# Side-chain preferences of a minibinder against nuclear transport factor 2

The target is nuclear transport factor 2 from *Kluyveromyces lactis*: MSVDFSSLAQQFTEFYYNQFDSDRTQLGNLYREQSMLTFETTQLQGAKDIVEKLVSLPFQKVAHRITTLDAQPASPNGDVLVMITGDLLIDEEQNPQRFSQVFHLMPEGSSYYVYNDIFRLNYSA

The starting design is a helical minibinder of 73 residues: SRAFERLQRRIIREMLSVSTIDPEFQREAREIVKRYLKRMRESDDDEEILRIFEEFEREFAEFMREMRRRERQ

Structure prediction before any mutation:
């Protein structure tokens, strides 16, 4: 039990959202050329295009609040699958927006990067 | 109201579809969204909220077309 992937996923996700919410122009260090993002229905590949999409979002302030977080090995190779549900608070709006996000974290040296990223606003049924 | 919350979610989804690094277009998108959400929030009539949303859809579609046109030039 040397690596607790739940604790790892919690720490990574908190770091990711803190960075996203404070300065998303700096998220490029967490992606690679092979990384893929599905943001709603838009699919993007590569750290440059992924960060450009996130920077292009026209809100001035944002806050992610995690409601649930689940984590498990994605494969035997040390990569981790993380599923988040939570609330997105945008600008001055009082009503949060429910979202779901999946991270596929790949180990690299002593750290991790995002190999796959899927983001959706949740709709009612 | 449930109508407001449902239609607000659709407006935010449209806002998330904006793909521009131009600060002027980003500001314009924010101002359109802010204006329509304010009008909807101040209404207590679900039919009026729907009419305001439909007006938003037309204005935002025109904004998106103009933005895309100018960025391709």
């Amino acid at each position: 039990m040397s690596v607790d992937f739940s604790s790892l996923a919690q720490q990574f996700t908190e770091f990711y959202y803190n960075q996203f919410d404070s300065d998303r122009t700096q998220l490029g260090n967490l992606y690679r050329e092979q990384s893929m993002l599905t943001f709603e229905t838009t699919q993007l590949q590569g750290a440059k295009d992924i960060v450009e999409k996130l920077v292009s979002l026209p809100f001035q302030k944002v806050a992610h609040r995690i409601t649930t977080l689940d984590a498990q090995p994605a494969s035997p190779n040390g990569d981790v699958l993380v599923m988040i549900t939570g609330d997105l608070l945008i600008d001055e709006e009082q009503n949060p927006q429910r979202f779901s996000q999946v991270f596929h974290l790949m180990p690299e040296g002593s750290s991790y990067y995002v190999y796959n990223d899927i983001f959706r606003l949740n709709y009612s049924a | 109201s449930r109508a407001f919350e449902r239609l607000q979610r659709r407006i935010i989804r449209e806002m998330l579809s904006v793909s521009t690094i131009d600060p002027e277009f980003q500001r314009e998108a924010r101002e359109i969204v802010k204006r329509y959400l304010k009008r909807m929030r101040e209404s207590d009539d679900d039919e009026e909220i729907l009419r305001i949303f439909e007006e938003f859809e037309r204005e935002f579609a025109e904004f998106m077309r103009e933005m895309r046109r100018r960025e391709r030039q």

The site on the target centres on a hydrophobic surface formed by the strand residues Phe39, Ile90 and Leu121 and the loop residues Leu57, Pro58 and Phe59. Around it lie a helix carrying Lys53, Val55 and Ser56, a polar stretch comprising Asp91, Glu93, Asn95 and Gln97, and an edge that includes Glu40 and Tyr123.

The binder's first helix lays Ile12, Met15 and Leu16 against the hydrophobic surface, and the following loop forms hydrogen bonds with target Lys53 and Ser56. Its second helix runs past target Pro58 to Glu93, where binder Arg41 makes a salt bridge.

All structures and binding changes described here are a model's predictions for each variant, not measurements. Each candidate is made from the current lead, the best design so far, and is compared with it.

## The binder loop and its flanking helices

The first candidate carries S19Q in the binder loop and is probably a poorer predicted binder than the starting design. Ser19 forms a hydrogen bond with target Lys53, whereas glutamine only rests against that lysine. The longer side chain may place its polar group less favorably at this close approach, and the swap is dropped.

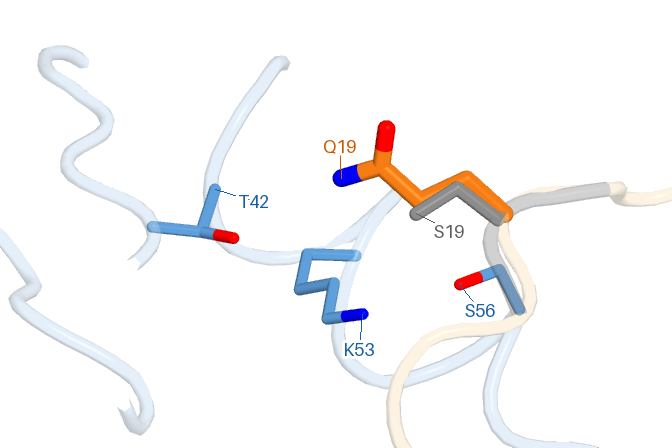
The S19Q swap, with the old side chain in gray, the new one in orange, and target Thr42, Lys53 and Ser56 in blue. Dashes in these pictures mark polar contacts in a single prediction; only those that persist from model to model count as bonds in the text.

With F4L, Q8L and R13I together in the first helix, computed binding goes down. Phe4 only grazes target Asn95, but Gln8 hydrogen-bonds to both Glu93 and Asn95, and neither new leucine keeps a stable contact. Ile13 lies against target Glu40 and Leu121, giving up the arginine's hydrogen bond to Tyr123. Removing polar groups along a polar rim is a plausible cost, although no single swap can be blamed.

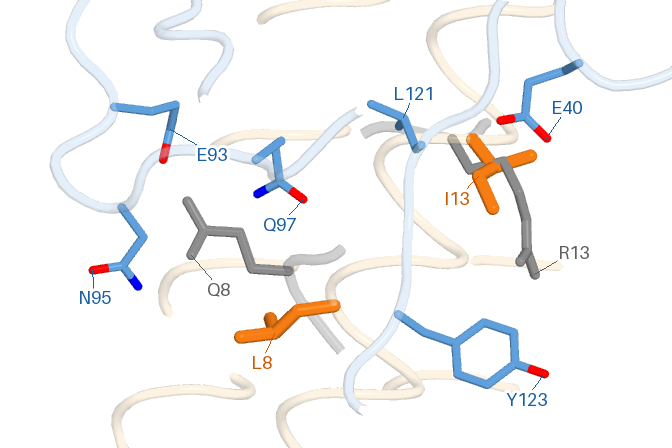
R13I and Q8L beside target Glu40, Glu93, Asn95, Gln97, Leu121 and Tyr123.

Combining Q8S in the first helix with A29V and L37H in the second leaves predicted binding about the same. Ser8 loses the glutamine's hydrogen bonds and merely brushes target Gln97. His37 adds a hydrogen bond to target Glu93, and Val29 touches target Pro58 as alanine does. A gain at one position may offset a loss at another, and the starting design remains the current lead.

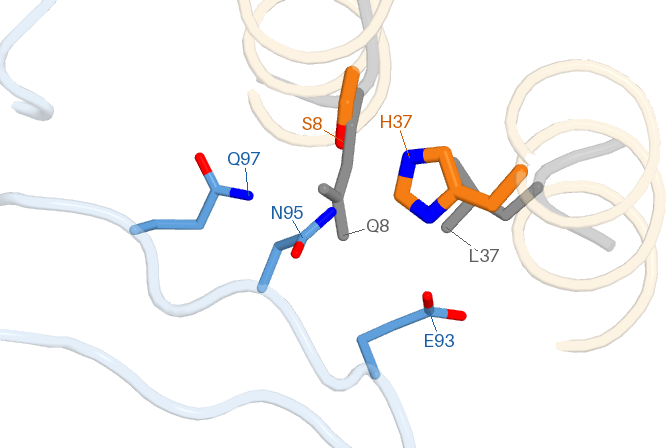
Q8S and L37H with target Glu93, Asn95 and Gln97.

The single swap A29L is expected to hurt. Leucine still meets target Pro58, but binder Ile12 loses contact with target Ile90, binder Met15 leaves target Phe59, and binder Val18 loses its backbone hydrogen bond to target Ser56. Since valine is tolerated in the preceding combination, the larger leucine may exceed the available space and shift the binder.

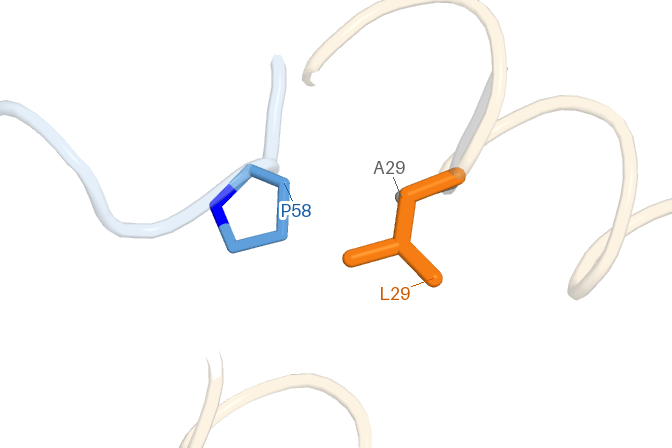
A29L next to target Pro58.

## The first helix across the hydrophobic surface

A candidate with R9H and M15Y, both in the first helix, is predicted to bind better and becomes the current lead. Arg9 lies against target Tyr123; histidine keeps that contact, reaches Leu121 and forms a hydrogen bond with Gln97. Tyr15 preserves the methionine's contacts with target Pro58, Phe59 and Ile90 while adding a hydrogen bond to Asp91. In the binder loop, Ser19 and the backbone of Thr20 also gain hydrogen bonds to target Ser56. Both new rings combine a packing surface with a polar group, which may suit the border of a hydrophobic patch, but their contributions cannot be separated here.

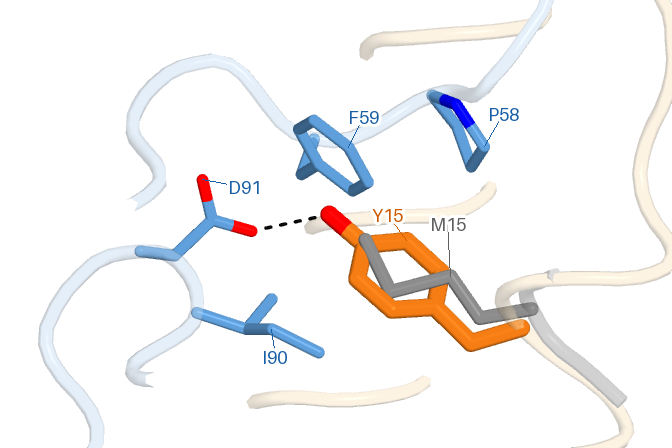
M15Y among target Pro58, Phe59, Ile90 and Asp91.

Adding I12N and Y15L to this lead produces no clear change in computed binding. Of the tyrosine's target partners, Leu15 retains only Pro58. Asn12 stays against target Gln97, as isoleucine does, and gains contact with Ile90 and a hydrogen bond to Glu93. Either the asparagine compensates for the missing ring or the tyrosine matters less than its contacts suggest. Neither swap is kept.

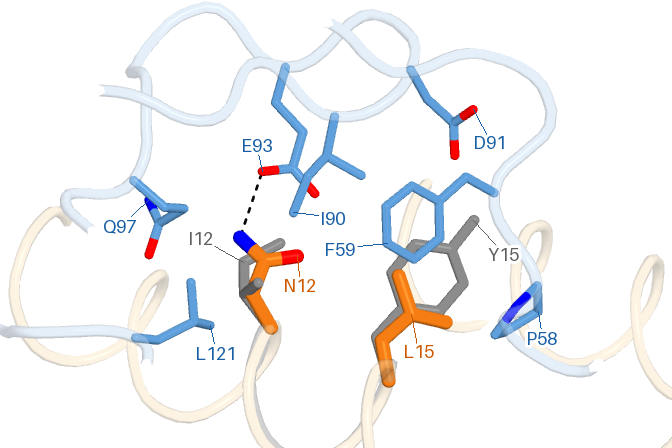
Y15L and I12N with target Pro58, Phe59, Ile90, Asp91, Glu93, Gln97 and Leu121.

H9W alone makes a far poorer predicted binder. Histidine sits among target Gln97, Leu121 and Tyr123, but with tryptophan the binder cannot be placed reliably, so its new contacts cannot be interpreted. The larger indole may fail to fit where the imidazole both packs and hydrogen-bonds. His9 stays.

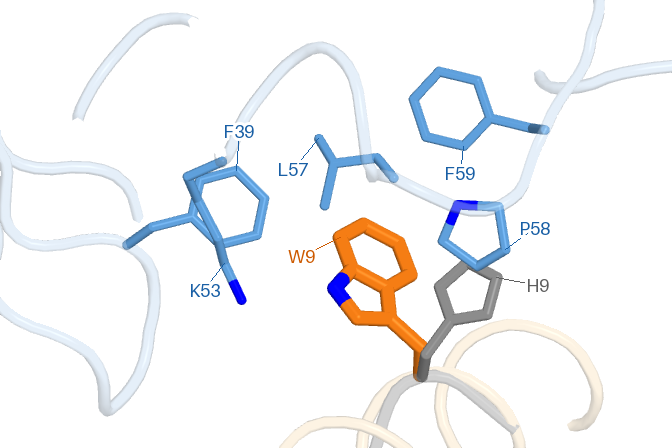
H9W, with the old binder laid onto the new pose, and target Phe39, Lys53, Leu57, Pro58 and Phe59.

The conservative swap I12L is expected neither to help nor to hurt. Leucine keeps the contact with target Gln97 and extends to Ile90 and Glu93, while binder Leu16 loses touch with target Phe39. Position 12 appears to accept either shape, and wider contact there does not by itself improve the prediction. The current lead keeps isoleucine.

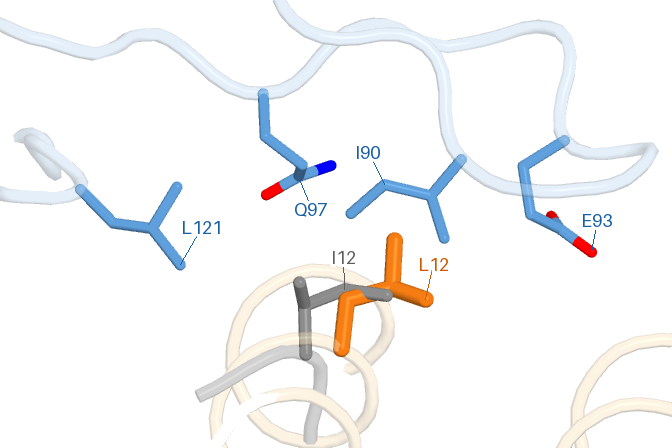
I12L beside target Ile90, Glu93, Gln97 and Leu121.

## The first helix and the polar rim

Computed binding goes up with E5N, near the start of the first helix. Glu5 has no stable partner on the target, whereas Asn5 forms a hydrogen bond with target Asn95. Binder Arg13 also gains one with target Tyr123. A neutral amide can both donate and accept hydrogen bonds, and removing a negative charge may also suit a rim that carries acidic residues. The swap joins R9H and M15Y in the current lead.

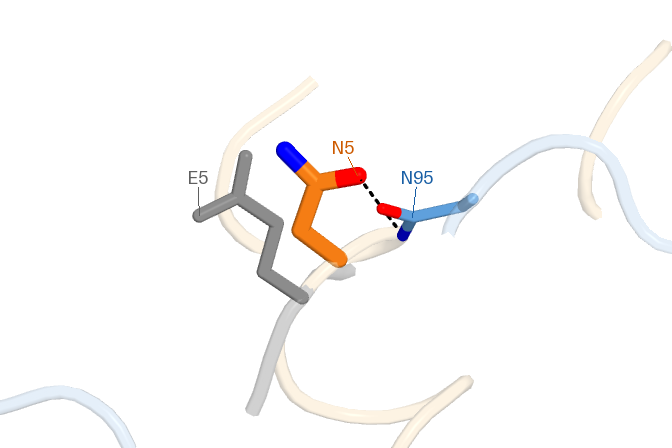
E5N and target Asn95.

Restoring two starting residues through H9R and Y15M gives a candidate that is predicted to bind far worse. Arg9 engages target Tyr123 but lacks the histidine's hydrogen bond to Gln97. Met15 covers target Pro58, Phe59 and Ile90 but loses Asp91. Binder Gln8 and Arg13 also lose hydrogen bonds to target Glu93 and Tyr123, respectively. The result supports keeping His9 and Tyr15 as a pair, without showing how they share the effect.

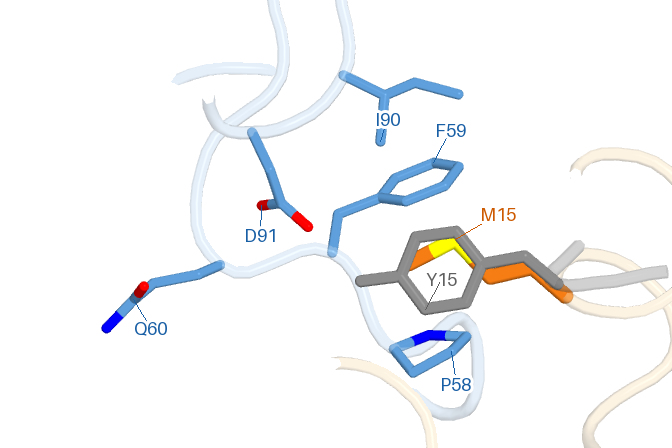
Y15M with target Pro58, Phe59, Gln60, Ile90 and Asp91.

When Q8H and R13L are made together, computed binding holds about level. His8 touches target Asn95 without the glutamine's hydrogen bonds. Leu13 rests on target Glu40 and Leu121, giving up a salt bridge with Glu40 and a hydrogen bond to Tyr123, but also removing a positive charge close to target Arg120. Relief of that repulsion, along with new contacts between binder Arg6 and target Tyr123, may balance the losses. The swaps are not kept, but they suggest that the polar bonds at binder positions 8 and 13 are dispensable in this background.

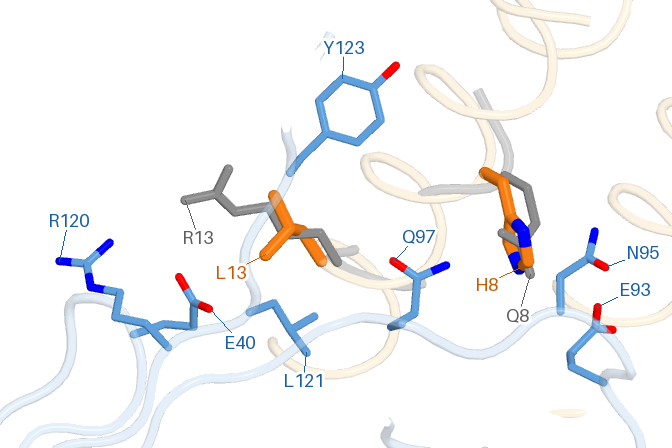
R13L and Q8H near target Glu40, Glu93, Asn95, Gln97, Arg120, Leu121 and Tyr123.

The combination of H9R and R10E in the first helix with Q26E in the second is expected to hurt greatly. In the current lead, His9 hydrogen-bonds to target Gln97, Gln26 does so to the backbone of target Val55, and Arg10 has no lasting target contact. The candidate has no trustworthy placement, so contacts cannot explain its result. Loss of His9 is a reasonable suspect, although the two added acidic residues could also contribute.

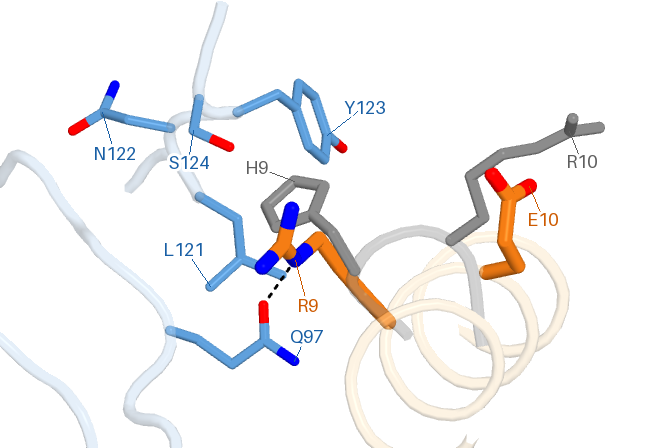
H9R and R10E with target Gln97, Leu121, Asn122, Tyr123 and Ser124.

## The surface around target Ser56 and Pro58

Pairing S19N in the loop with R72A in the third helix yields a poorer predicted binder. Asn19 keeps the serine's hydrogen bond to target Ser56, and neither residue at binder position 72 steadily contacts the target. The losses appear elsewhere: binder Gln8 loses a hydrogen bond to target Asn95, and binder Arg13 loses its salt bridge with target Glu40 and its hydrogen bond to Tyr123. Contacts at the swapped positions do not explain the decline, and both swaps are dropped.

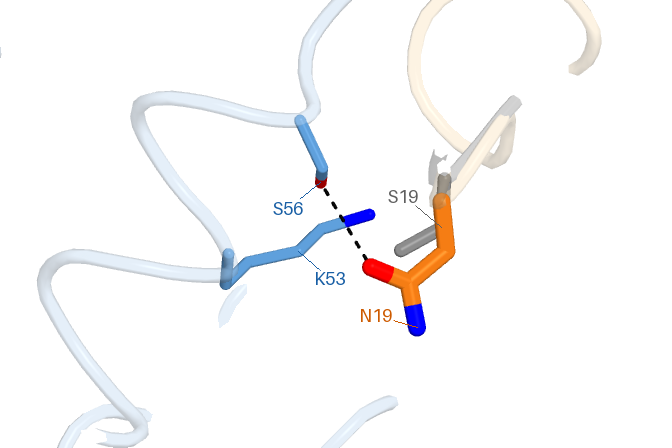
S19N beside target Lys53 and Ser56.

With Q26K and M40L in the second helix and R70A in the third, computed binding goes up slightly, and all three swaps enter the current lead. Like glutamine, Lys26 touches target Pro58 and hydrogen-bonds to the backbone of Val55. It also bonds to the backbone of target Leu57 and lies against Ser56. Its amino group is a suitable donor for exposed backbone carbonyls, although the nearby positive charge of target Arg24 may limit any benefit. Binder positions 40 and 70 have no stable target contact before or after, but indirect effects cannot be excluded.

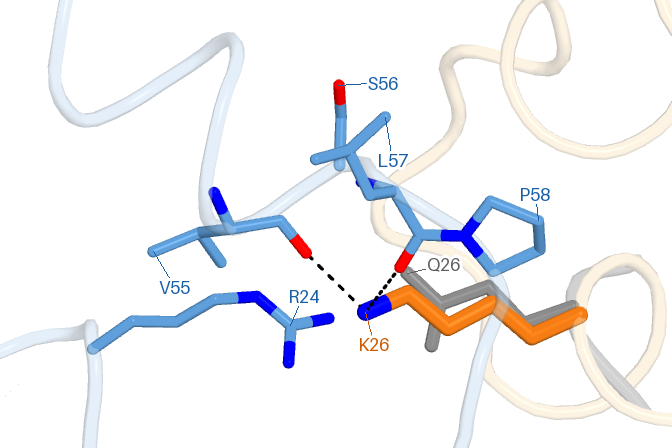
Q26K with target Arg24, Val55, Ser56, Leu57 and Pro58.

A candidate carrying R6L in the first helix and K26Q in the second is predicted to bind about as well as the current lead and is not adopted. Leu6 reproduces the arginine's packing and backbone hydrogen bond with target Tyr123. Gln26 retains target Val55 and Pro58, losing the contacts with Ser56 and Leu57 along with the charge repulsion near Arg24. Unless Leu6 masks a loss, lysine offers little over glutamine at binder position 26.

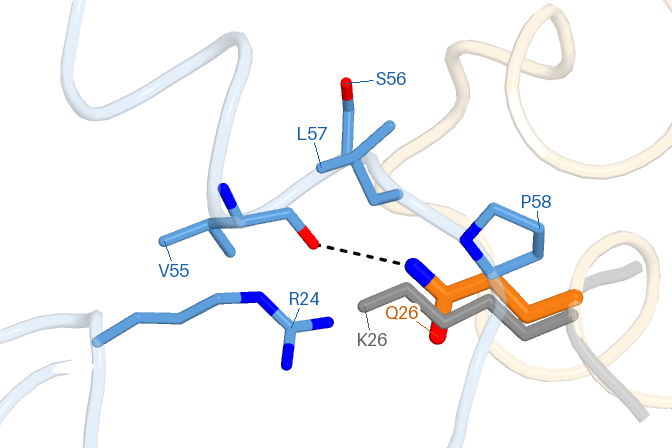
K26Q with target Arg24, Val55, Ser56, Leu57 and Pro58.

## The interface as a whole

The best design overall carries E5N, R9H, M15Y, Q26K, M40L and R70A: SRAFNRLQHRIIREYLSVSTIDPEFKREAREIVKRYLKRLRESDDDEEILRIFEEFEREFAEFMREMRRAERQ

It is predicted to bind far better than the starting design, and its interface is modelled with confidence.

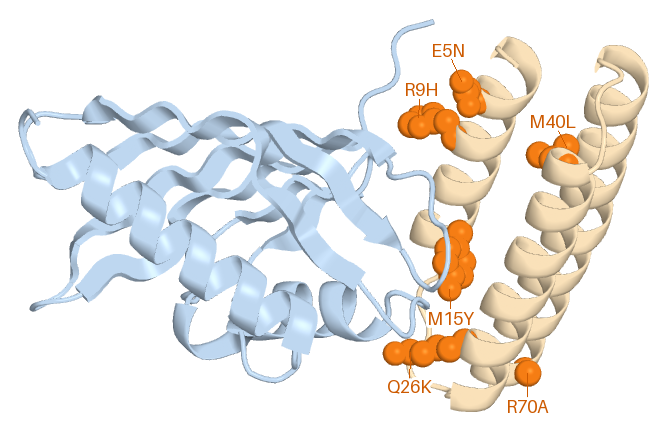
The whole final complex, with the target in pale blue, the binder in pale orange and the side chains that differ from the start as orange spheres.

Against this target, the predictions favor a hydrophobic centre bordered by side chains that can both pack and hydrogen-bond. Binder Leu16 covers target Phe59, Ile90 and Leu121, and binder Arg41 pairs with target Glu93, although neither position is varied. The strongest evidence supports binder His9 and Tyr15 together, the first spanning target Gln97, Leu121 and Tyr123, the second reaching across target Pro58, Phe59 and Ile90 to Asp91. Leucine at position 15 is also tolerated when accompanied by Asn12.

At the binder's edges, the predictions favor asparagine over glutamate at position 5, even though its bond to target Asn95 does not persist in the final model. They also lean toward a small serine at position 19 and a hydrogen-bond donor, lysine or glutamine, at position 26. Binder positions 6, 8, 12 and 13 accept some substitutions without gain. The changes to avoid are replacing His9 with tryptophan or, in the combinations tried, arginine; placing a residue as large as leucine at position 29; and making positions 4, 8 and 13 aliphatic all at once.